# Nanobody mutations against an HTH cro/C1-type protein

The target is an HTH cro/C1-type domain-containing protein from Anaeromassilibacillus.

Target sequence: MKDKVTRDLLRMCQNFRRLRRERGISLEELSKNTLVEESLLQCLEADDVPDAFDVEQFCRMCEYFQIRPSEAFQEPKEANSDRNG

Starting nanobody, numbered sequentially along the chain: QVQLQESGGGLVQAGGSLRLSCAASGRTDNIFLAGWFRQAPGKEREFVAAILWIIDLTKYVDSVKGRFTISRDNSKNTVYLEMNSLKPEDTAVYYCGALYDNEHPSLFLGEPDYWGQGTQVTVSS

Structure prediction before any mutation:
């Protein structure tokens, strides 16, 4: 059984992945604009949050996507398909 | 709208330990990030450590990595800084800072929206 922190991390990964794919942003472009290494972004896309991902990188992702930090943890209001990305 | 109160500072010998607390009160539901900053005499205030309110994502300045640990207790609206292996160069006034939930979070964590009044930490050699 996964705890609340694990659920919130999964939700963060899902929301960042959805935002990237909906807006047609490549991982390379995202990496350049957030200064998060592409290898870390690939981990996030696979629902894996490595120790190297820190608060500063999280904030840069939110700023780039123009969302509030709280929005990175919100449940999607409508069912979305990963194929939209 | 948010008040931050630091406690736990004091005088300690080099190699010793201290635990700082930062209690938040008021409208704390809009805080997403909290952290610690410090200002030594004659120097600019510098970032020490930060933690997200929701999950255990952290960041530390290099000079404290492995010695300091930031943590939180959401049931008490409190953030802690556990400081071990203290050095004289850690002597400073330590400030708690908090960022509210907005679309432009600071990339450098240098401009919190709310500050505490500070607590003195003095490490004797």
């Amino acid at each position: 059984m996964k705890d609340k922190v694990t659920r919130d991390l999964l939700r963060m990964c899902q929301n960042f992945r959805r935002l990237r794919r909906e807006r047609g942003i490549s991982l390379e472009e995202l990496s350049k604009n957030t200064l998060v290494e592409e290898s870390l972004l690939q981990c996030l896309e696979a629902d894996d949050v490595p120790d190297a991902f820190d608060v500063e990188q999280f904030c840069r992702m939110c700023e780039y996507f123009q969302i509030r930090p709280s929005e990175a943890f919100q449940e999607p209001k409508e069912a979305n398909s990963d194929r939209n990305g | 709208q948010v008040q931050l109160q630091e406690s736990g500072g004091g005088l300690v010998q080099a190699g010793g330990s201290l635990r700082l607390s930062c209690a938040a009160s008021g409208r704390t539901d809009n805080i997403f990030l909290a952290g610690w900053f410090r200002q030594a005499p004659g120097k600019e205030r510098e970032f020490v450590a930060a933690i997200l309110w929701i999950i255990d994502l952290t960041k530390y300045v290099d000079s404290v990595k492995g010695r300091f640990t930031i943590s939180r207790d959401n049931s008490k609206n409190t953030v802690y800084l556990e400081m071990n292996s203290l050095k004289p160069e850690d002597t400073a006034v330590y400030y708690c800072g908090a960022l509210y939930d907005n679309e432009h979070p600071s990339l450098f964590l240098g401009e919190p929206d709310y500050w505490g009044q500070g607590t003195q930490v003095t490490v004797s050699s």

Every structure and binding effect described here is a computational prediction, not a measurement.

## Design 1

Binder Ala50 grazes target Val55, Ile55 packs against target Asp8, Leu9 and Phe73, and Leu57 covers target Phe53, Asp54, Val55 and Phe58. Does A50I/I55Y/L57V leave binding increased, decreased or unchanged?

Prediction: Greatly decreased. Ile50 packs against target Val55, but Tyr55 loses target Phe73 and Val57 keeps only target Val55. Poorer coverage of the target's aromatic rings may be responsible.

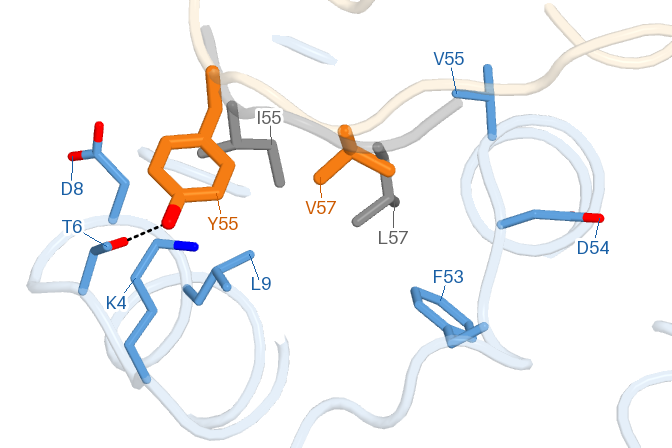
I55Y/L57V near target Asp8, Leu9 and Val55, with old side chains gray, new ones orange and target residues blue. The close-ups each come from a single predicted structure, whose polar contacts are dashed; the text goes by what most predictions agree on, which may be fewer bonds.

## Design 2

Beside binder Leu57, Thr58 forms a backbone-to-backbone hydrogen bond with target Val55, while Leu107 grazes target Glu56. Is L57Y/T58Y/L107N worth pursuing?

Prediction: No, it binds far worse. Tyr57 shifts to target Leu9, Asn107 only brushes target Glu63, and both the backbone bond and binder Lys59's salt bridge to target Asp54 disappear. This stretch of CDR2 seems to have been dislodged.

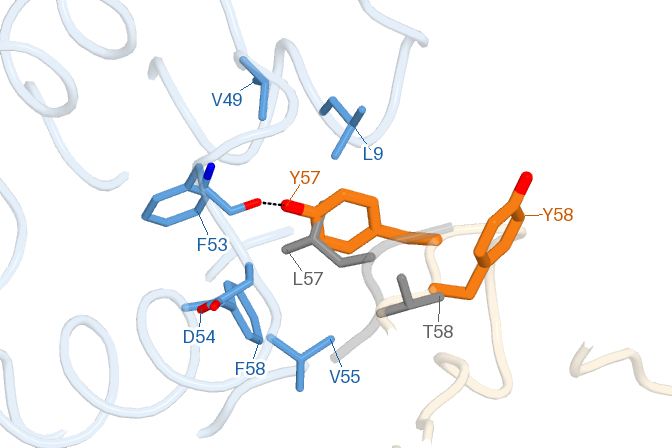
L57Y/T58Y with target Leu9, Phe53, Val55 and Phe58.

## Design 3

In the binder's CDR3, Asn102 lightly touches target Ile67, Arg68 and Pro69, Ser106 grazes target Cys59, and Leu107 grazes target Glu56. What's the binding verdict on N102M/S106Y/L107T?

Prediction: Indifferent, with no real change. Met102 and Tyr106 make only glancing contacts and Thr107 no steady one, suggesting that these positions contribute little.

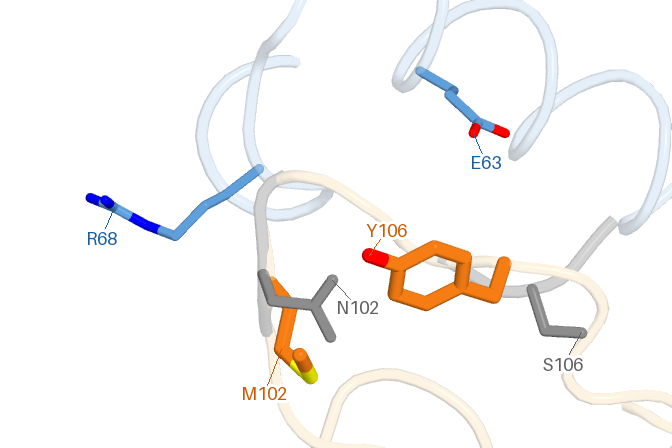
S106Y/N102M with target Glu63 and Arg68.

## Design 4

Binder Ile54 and Ile55 share target Asp8 and Phe73, and Pro105 rests on target Cys59 and Glu63. Is I54L/I55V/P105V expected to increase affinity?

Prediction: No, it stays about level. Leu54 keeps only target Phe73, Val55 meets target Val5, Leu9 and Phe73, and Val105 meets target Cys59 and Pro69. The packing remains hydrophobic, though individual gains and losses could cancel.

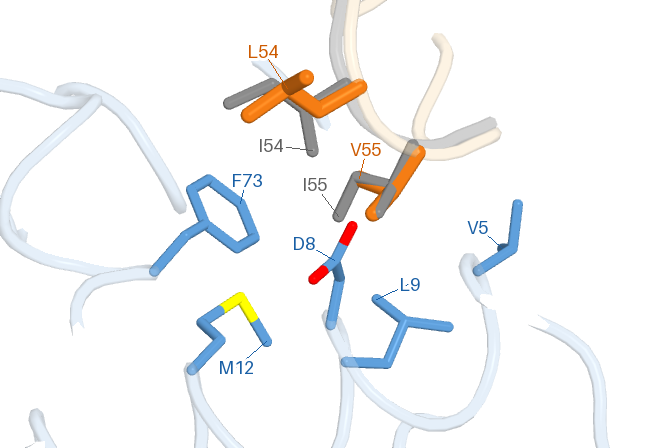
I55V/I54L with target Val5, Asp8, Leu9 and Phe73.

## Design 5

Binder Lys59 forms salt bridges with target Asp54 and Glu56. Binder Asp101 packs against target Arg68 and hydrogen-bonds to Ser70, while Asn102 sits loosely nearby. Does K59A/D101Q/N102R weaken or strengthen binding?

Prediction: It weakens binding sharply. Ala59 cannot form salt bridges, Gln101 keeps the bonds to target Ser70 but leaves Arg68, and binder Arg102 grazes that same arginine. Poorer charge matching is a likely cause.

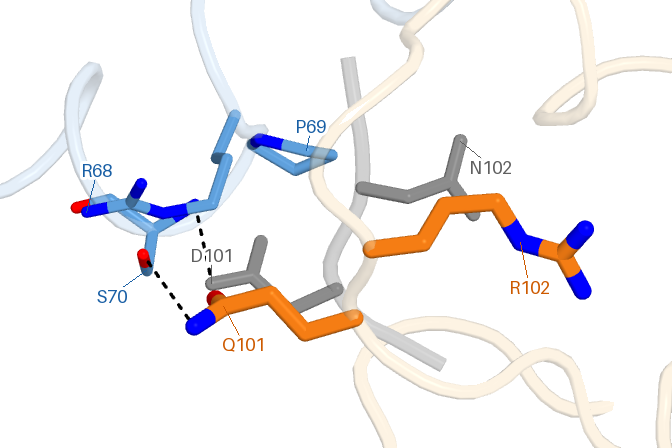
D101Q/N102R with target Arg68, Pro69 and Ser70.

## Design 6

Binder Leu52 packs against target Val55 and Phe58. Does L52S undermine the best design so far, still the starting nanobody?

Prediction: No, it keeps pace. Ser52 only brushes target Val55, but binder Phe32 now reaches target Phe58 and may compensate.

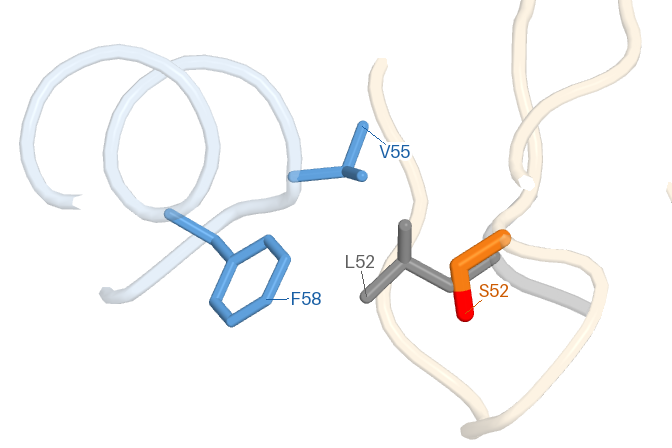
L52S with target Val55 and Phe58.

## Design 7

Binder Thr58 holds target Val55 through its backbone. Does T58F leave binding increased, decreased or unchanged?

Prediction: Essentially unchanged. The hydrogen bond survives, probably because it requires no particular side chain, and the ring adds no packing on the target.

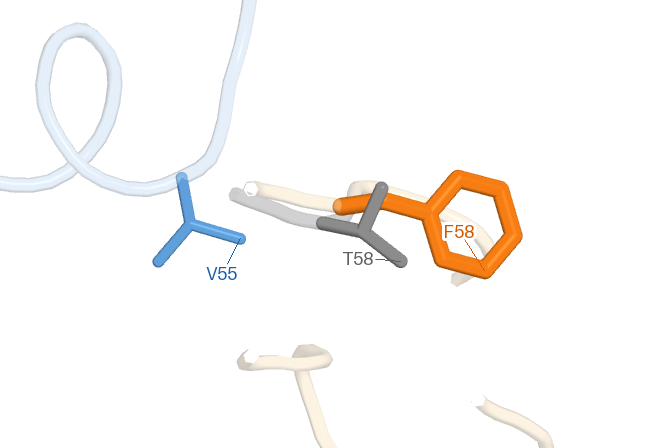
T58F with target Val55.

## Design 8

The same binder threonine, bonded to target Val55, now loses its side chain altogether. Is T58G worth pursuing?

Prediction: No, it binds worse. Gly58 barely reaches target Asp54 and Val55, and the hydrogen bond is gone. Glycine's flexibility may loosen a backbone that threonine or phenylalanine can hold in place.

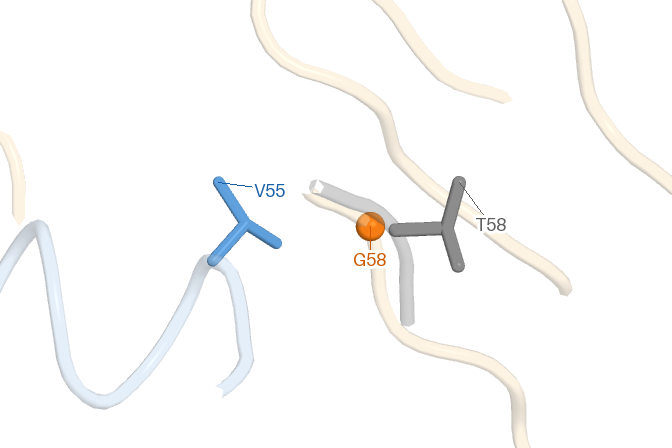
T58G with target Val55.

## Design 9

Binder Ala50 and Leu107 lightly flank target Val55 and Glu56, while Leu57 spans target Phe53, Asp54, Val55 and Phe58. What's the binding verdict on A50I/L57H/L107T?

Prediction: Unfavorable, with much weaker binding. Ile50 packs against target Val55 and Thr107 against target Arg60, but His57 merely grazes target Val5. Binder Thr58 loses its backbone bond and Lys59 its bridge to target Asp54. Losing the leucine at 57 is a plausible cause, though it is never tested alone.

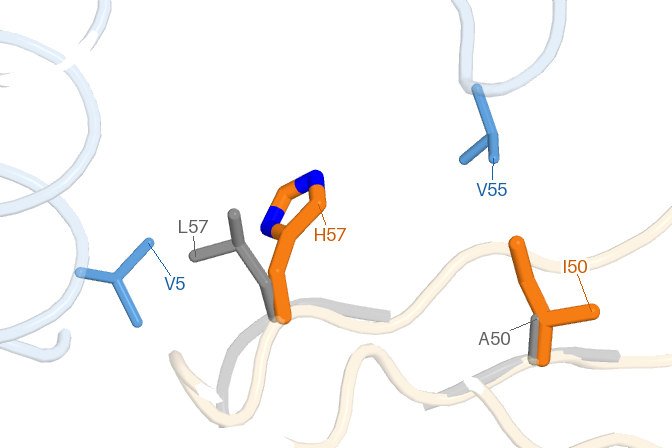
L57H/A50I with target Val5 and Val55, the old binder superimposed on the new pose.

## Design 10

Binder Ile55 lies against Asp8 and Leu9, on a target helix, and against target Phe73. Is I55V expected to increase affinity?

Prediction: Yes, an increase is expected, and this becomes the best design so far. Valine keeps the same partners, while binder Leu57 shifts from target Val55 to Leu9. The smaller branched side chain may fit more comfortably, a benefit perhaps masked by the other mutations in Design 4.

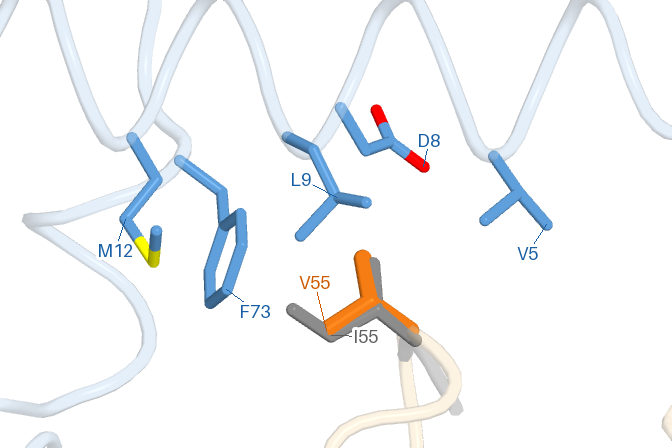
I55V with target Asp8, Leu9 and Phe73.

## Design 11

In the I55V binder, Leu33 grazes target Val55, Asp56 grazes target Val5, and Glu103 lightly touches target Glu63, Gln66, Ile67 and Arg68. Does L33W/D56Y/E103V weaken or strengthen binding?

Prediction: It weakens binding greatly. Tyr56 packs against target Val5 and Val103 against target Gln66, Ile67 and Arg68, while Trp33 finds no steady partner. These contacts do not explain the loss.

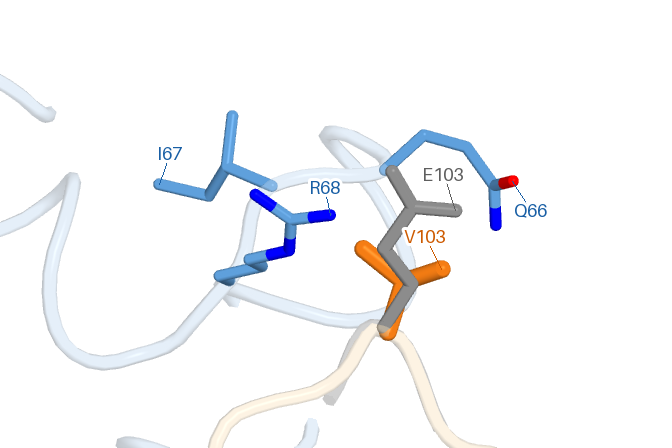
E103V with target Gln66, Ile67 and Arg68.

## Design 12

Binder Leu33 grazes target Val55, the binder's own Val55 packs against target Asp8, Leu9 and Phe73, and Asp101 hydrogen-bonds to target Ser70. Does L33T/V55I/D101I undermine the best design so far?

Prediction: Yes, severely, and no reliable bound arrangement emerges. The design reverses the valine gain, and isoleucine at 101 cannot form side-chain hydrogen bonds, but the cause remains uncertain.

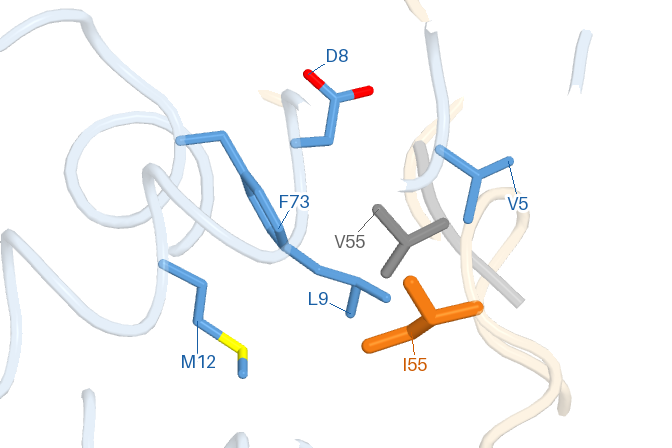
V55I with target Asp8, Leu9 and Phe73.

## Design 13

Binder Leu33, in CDR1, has only light contact with target Val55. Does L33H leave binding increased, decreased or unchanged?

Prediction: Decreased, even though His33 packs against target Cys59 and Pro69. A polar ring may suit this largely nonpolar surface less well than an aliphatic side chain.

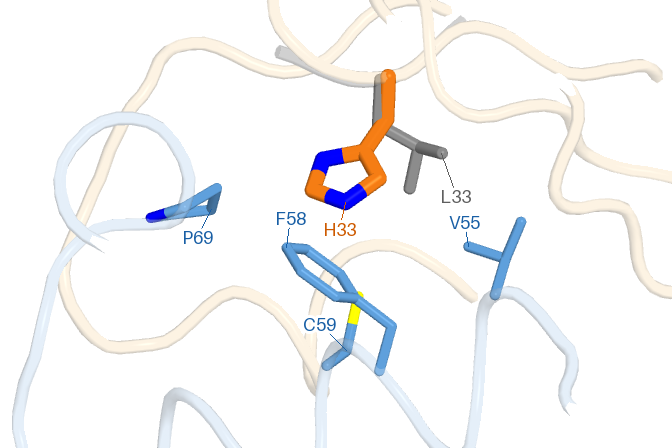
L33H with target Val55, Phe58, Cys59 and Pro69.

## Design 14

Binder Val55 sits against target Asp8, Leu9 and Phe73, Lys59 pairs with target Asp54 and Glu56, and Ser106 now hydrogen-bonds to target Glu63. Is V55F/K59N/S106Y worth pursuing?

Prediction: No, it binds far worse. Tyr106 keeps the hydrogen bond, but Phe55 loses target Leu9, Asn59 forms no salt bridges, and binder Ile54 leaves target Asp8. Both crowding and the lost charge could contribute.

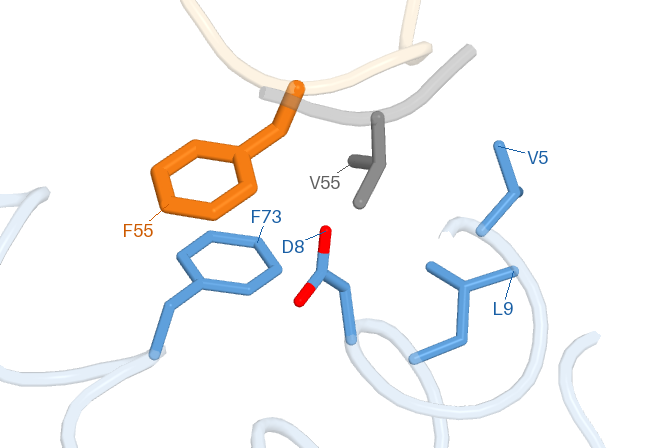
V55F with target Asp8, Leu9 and Phe73.

## Design 15

Binder Phe32 packs against target Pro69, Trp53 has no steady target contact, and Glu103 skims target Glu63, Gln66, Ile67 and Arg68. What's the binding verdict on F32V/W53L/E103V?

Prediction: Favorable, with stronger binding, so all three join I55V in the best design so far. The new residues have much the same contacts as the old, and binder Leu57 returns from target Leu9 to Val55. Removing a negative charge near target Glu63 might help, but E103V was also in the much weaker Design 11, and no single mutation can be credited.

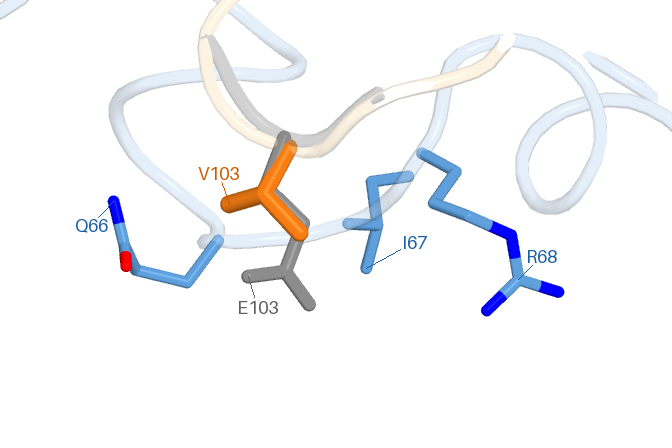
E103V with target Gln66, Ile67 and Arg68.

## Design 16

In this updated binder, Leu33 packs against target Cys59. Is L33I expected to increase affinity?

Prediction: No, little change is expected. Ile33 packs against target Val55 instead, as does binder Leu52. One hydrophobic contact apparently substitutes for another.

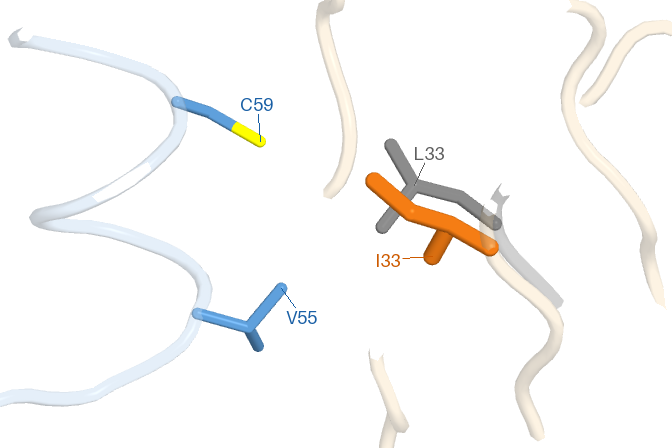
L33I with target Val55 and Cys59.

## Design 17

Binder Ser106 now has no steady target contact. Does S106N weaken or strengthen binding?

Prediction: Neither; it holds steady. Asn106 also stays clear of the target, and a new hydrogen bond from binder His104 to target Glu63 brings no evident benefit.

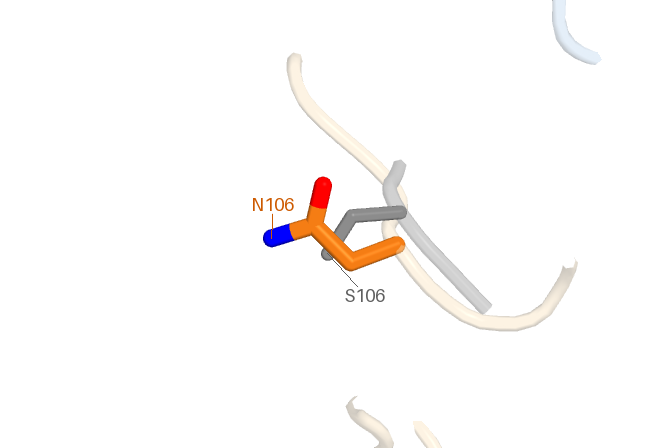
S106N, with no target residue close enough to draw.

## Design 18

Binder Val55 still packs against target Asp8, Leu9 and Phe73. Does V55W undermine the best design so far?

Prediction: Yes, it weakens binding greatly. Trp55 reaches target Val5, Leu9, Val49 and Phe73, but both it and binder Ile54 lose target Asp8. The large ring probably overfills the site, consistent with the designs carrying tyrosine or phenylalanine here.

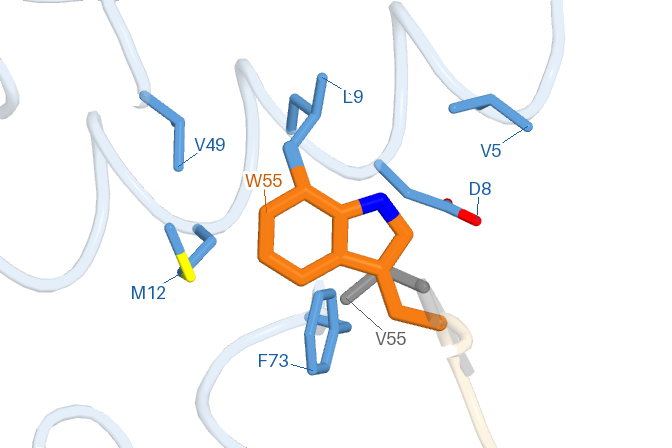
V55W with target Val5, Asp8, Leu9, Val49 and Phe73.

## Design 19

Binder Glu111, in CDR3, makes no steady target contact. Does E111D leave binding increased, decreased or unchanged?

Prediction: About unchanged. Asp111 keeps the charge and stays off the target. Binder Leu33 and Phe108 lose packing on target Cys59, and Phe108 also on target Val55, at no apparent cost.

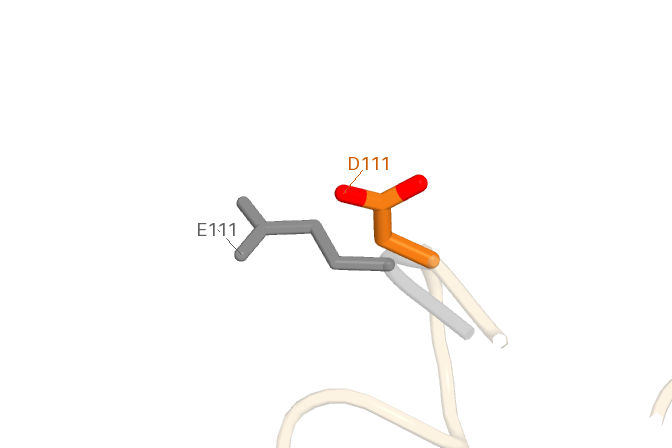
E111D, with no target residue close enough to draw.

## What the target wants from a binder

The best design overall is Design 15, carrying F32V/W53L/I55V/E103V. It is predicted to bind far better than the starting nanobody, with a confidently modelled interface.

Final sequence: QVQLQESGGGLVQAGGSLRLSCAASGRTDNIVLAGWFRQAPGKEREFVAAILLIVDLTKYVDSVKGRFTISRDNSKNTVYLEMNSLKPEDTAVYYCGALYDNVHPSLFLGEPDYWGQGTQVTVSS

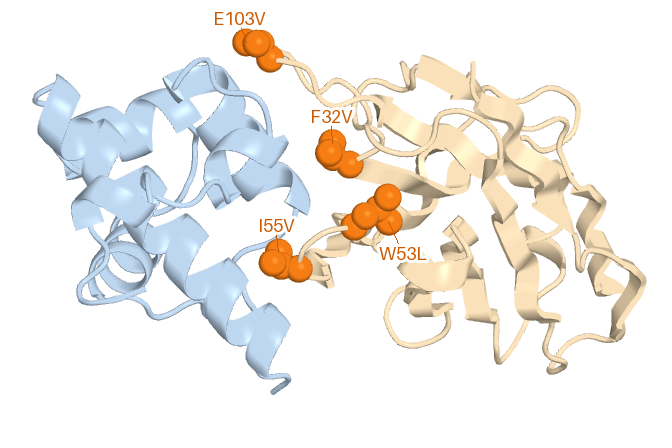
The final complex, with the target pale blue, the binder pale orange and side chains that differ from the start as orange spheres.

The predictions favor compact aliphatic side chains in CDR2. Binder Ile54 and Val55 cover target Asp8 and Phe73, with the valine also reaching Leu9, and binder Leu57 covers target Phe53, Val55 and Phe58. Valine does best at binder position 55. Every design replacing Leu57 fares far worse, though always alongside other mutations.

Polar contacts accompany this packing. Binder position 58 needs to keep its backbone bond to target Val55, as threonine and phenylalanine do. Binder Lys59 complements target Asp54 and Glu56, while Asp101 forms a salt bridge with target Arg68 and hydrogen bonds with Ser70. Both charges look worth keeping, although neither is tested alone.

Binder Val32, Leu33, Pro105 and Phe108 add nonpolar cover around target Cys59 and Pro69, and position 33 accepts leucine or isoleucine. Binder positions 52, 106 and 111 tolerate the substitutions tried. The predictions argue against aromatic bulk at binder position 55, glycine at 58, histidine at 33, and mutations that strip away the salt bridges.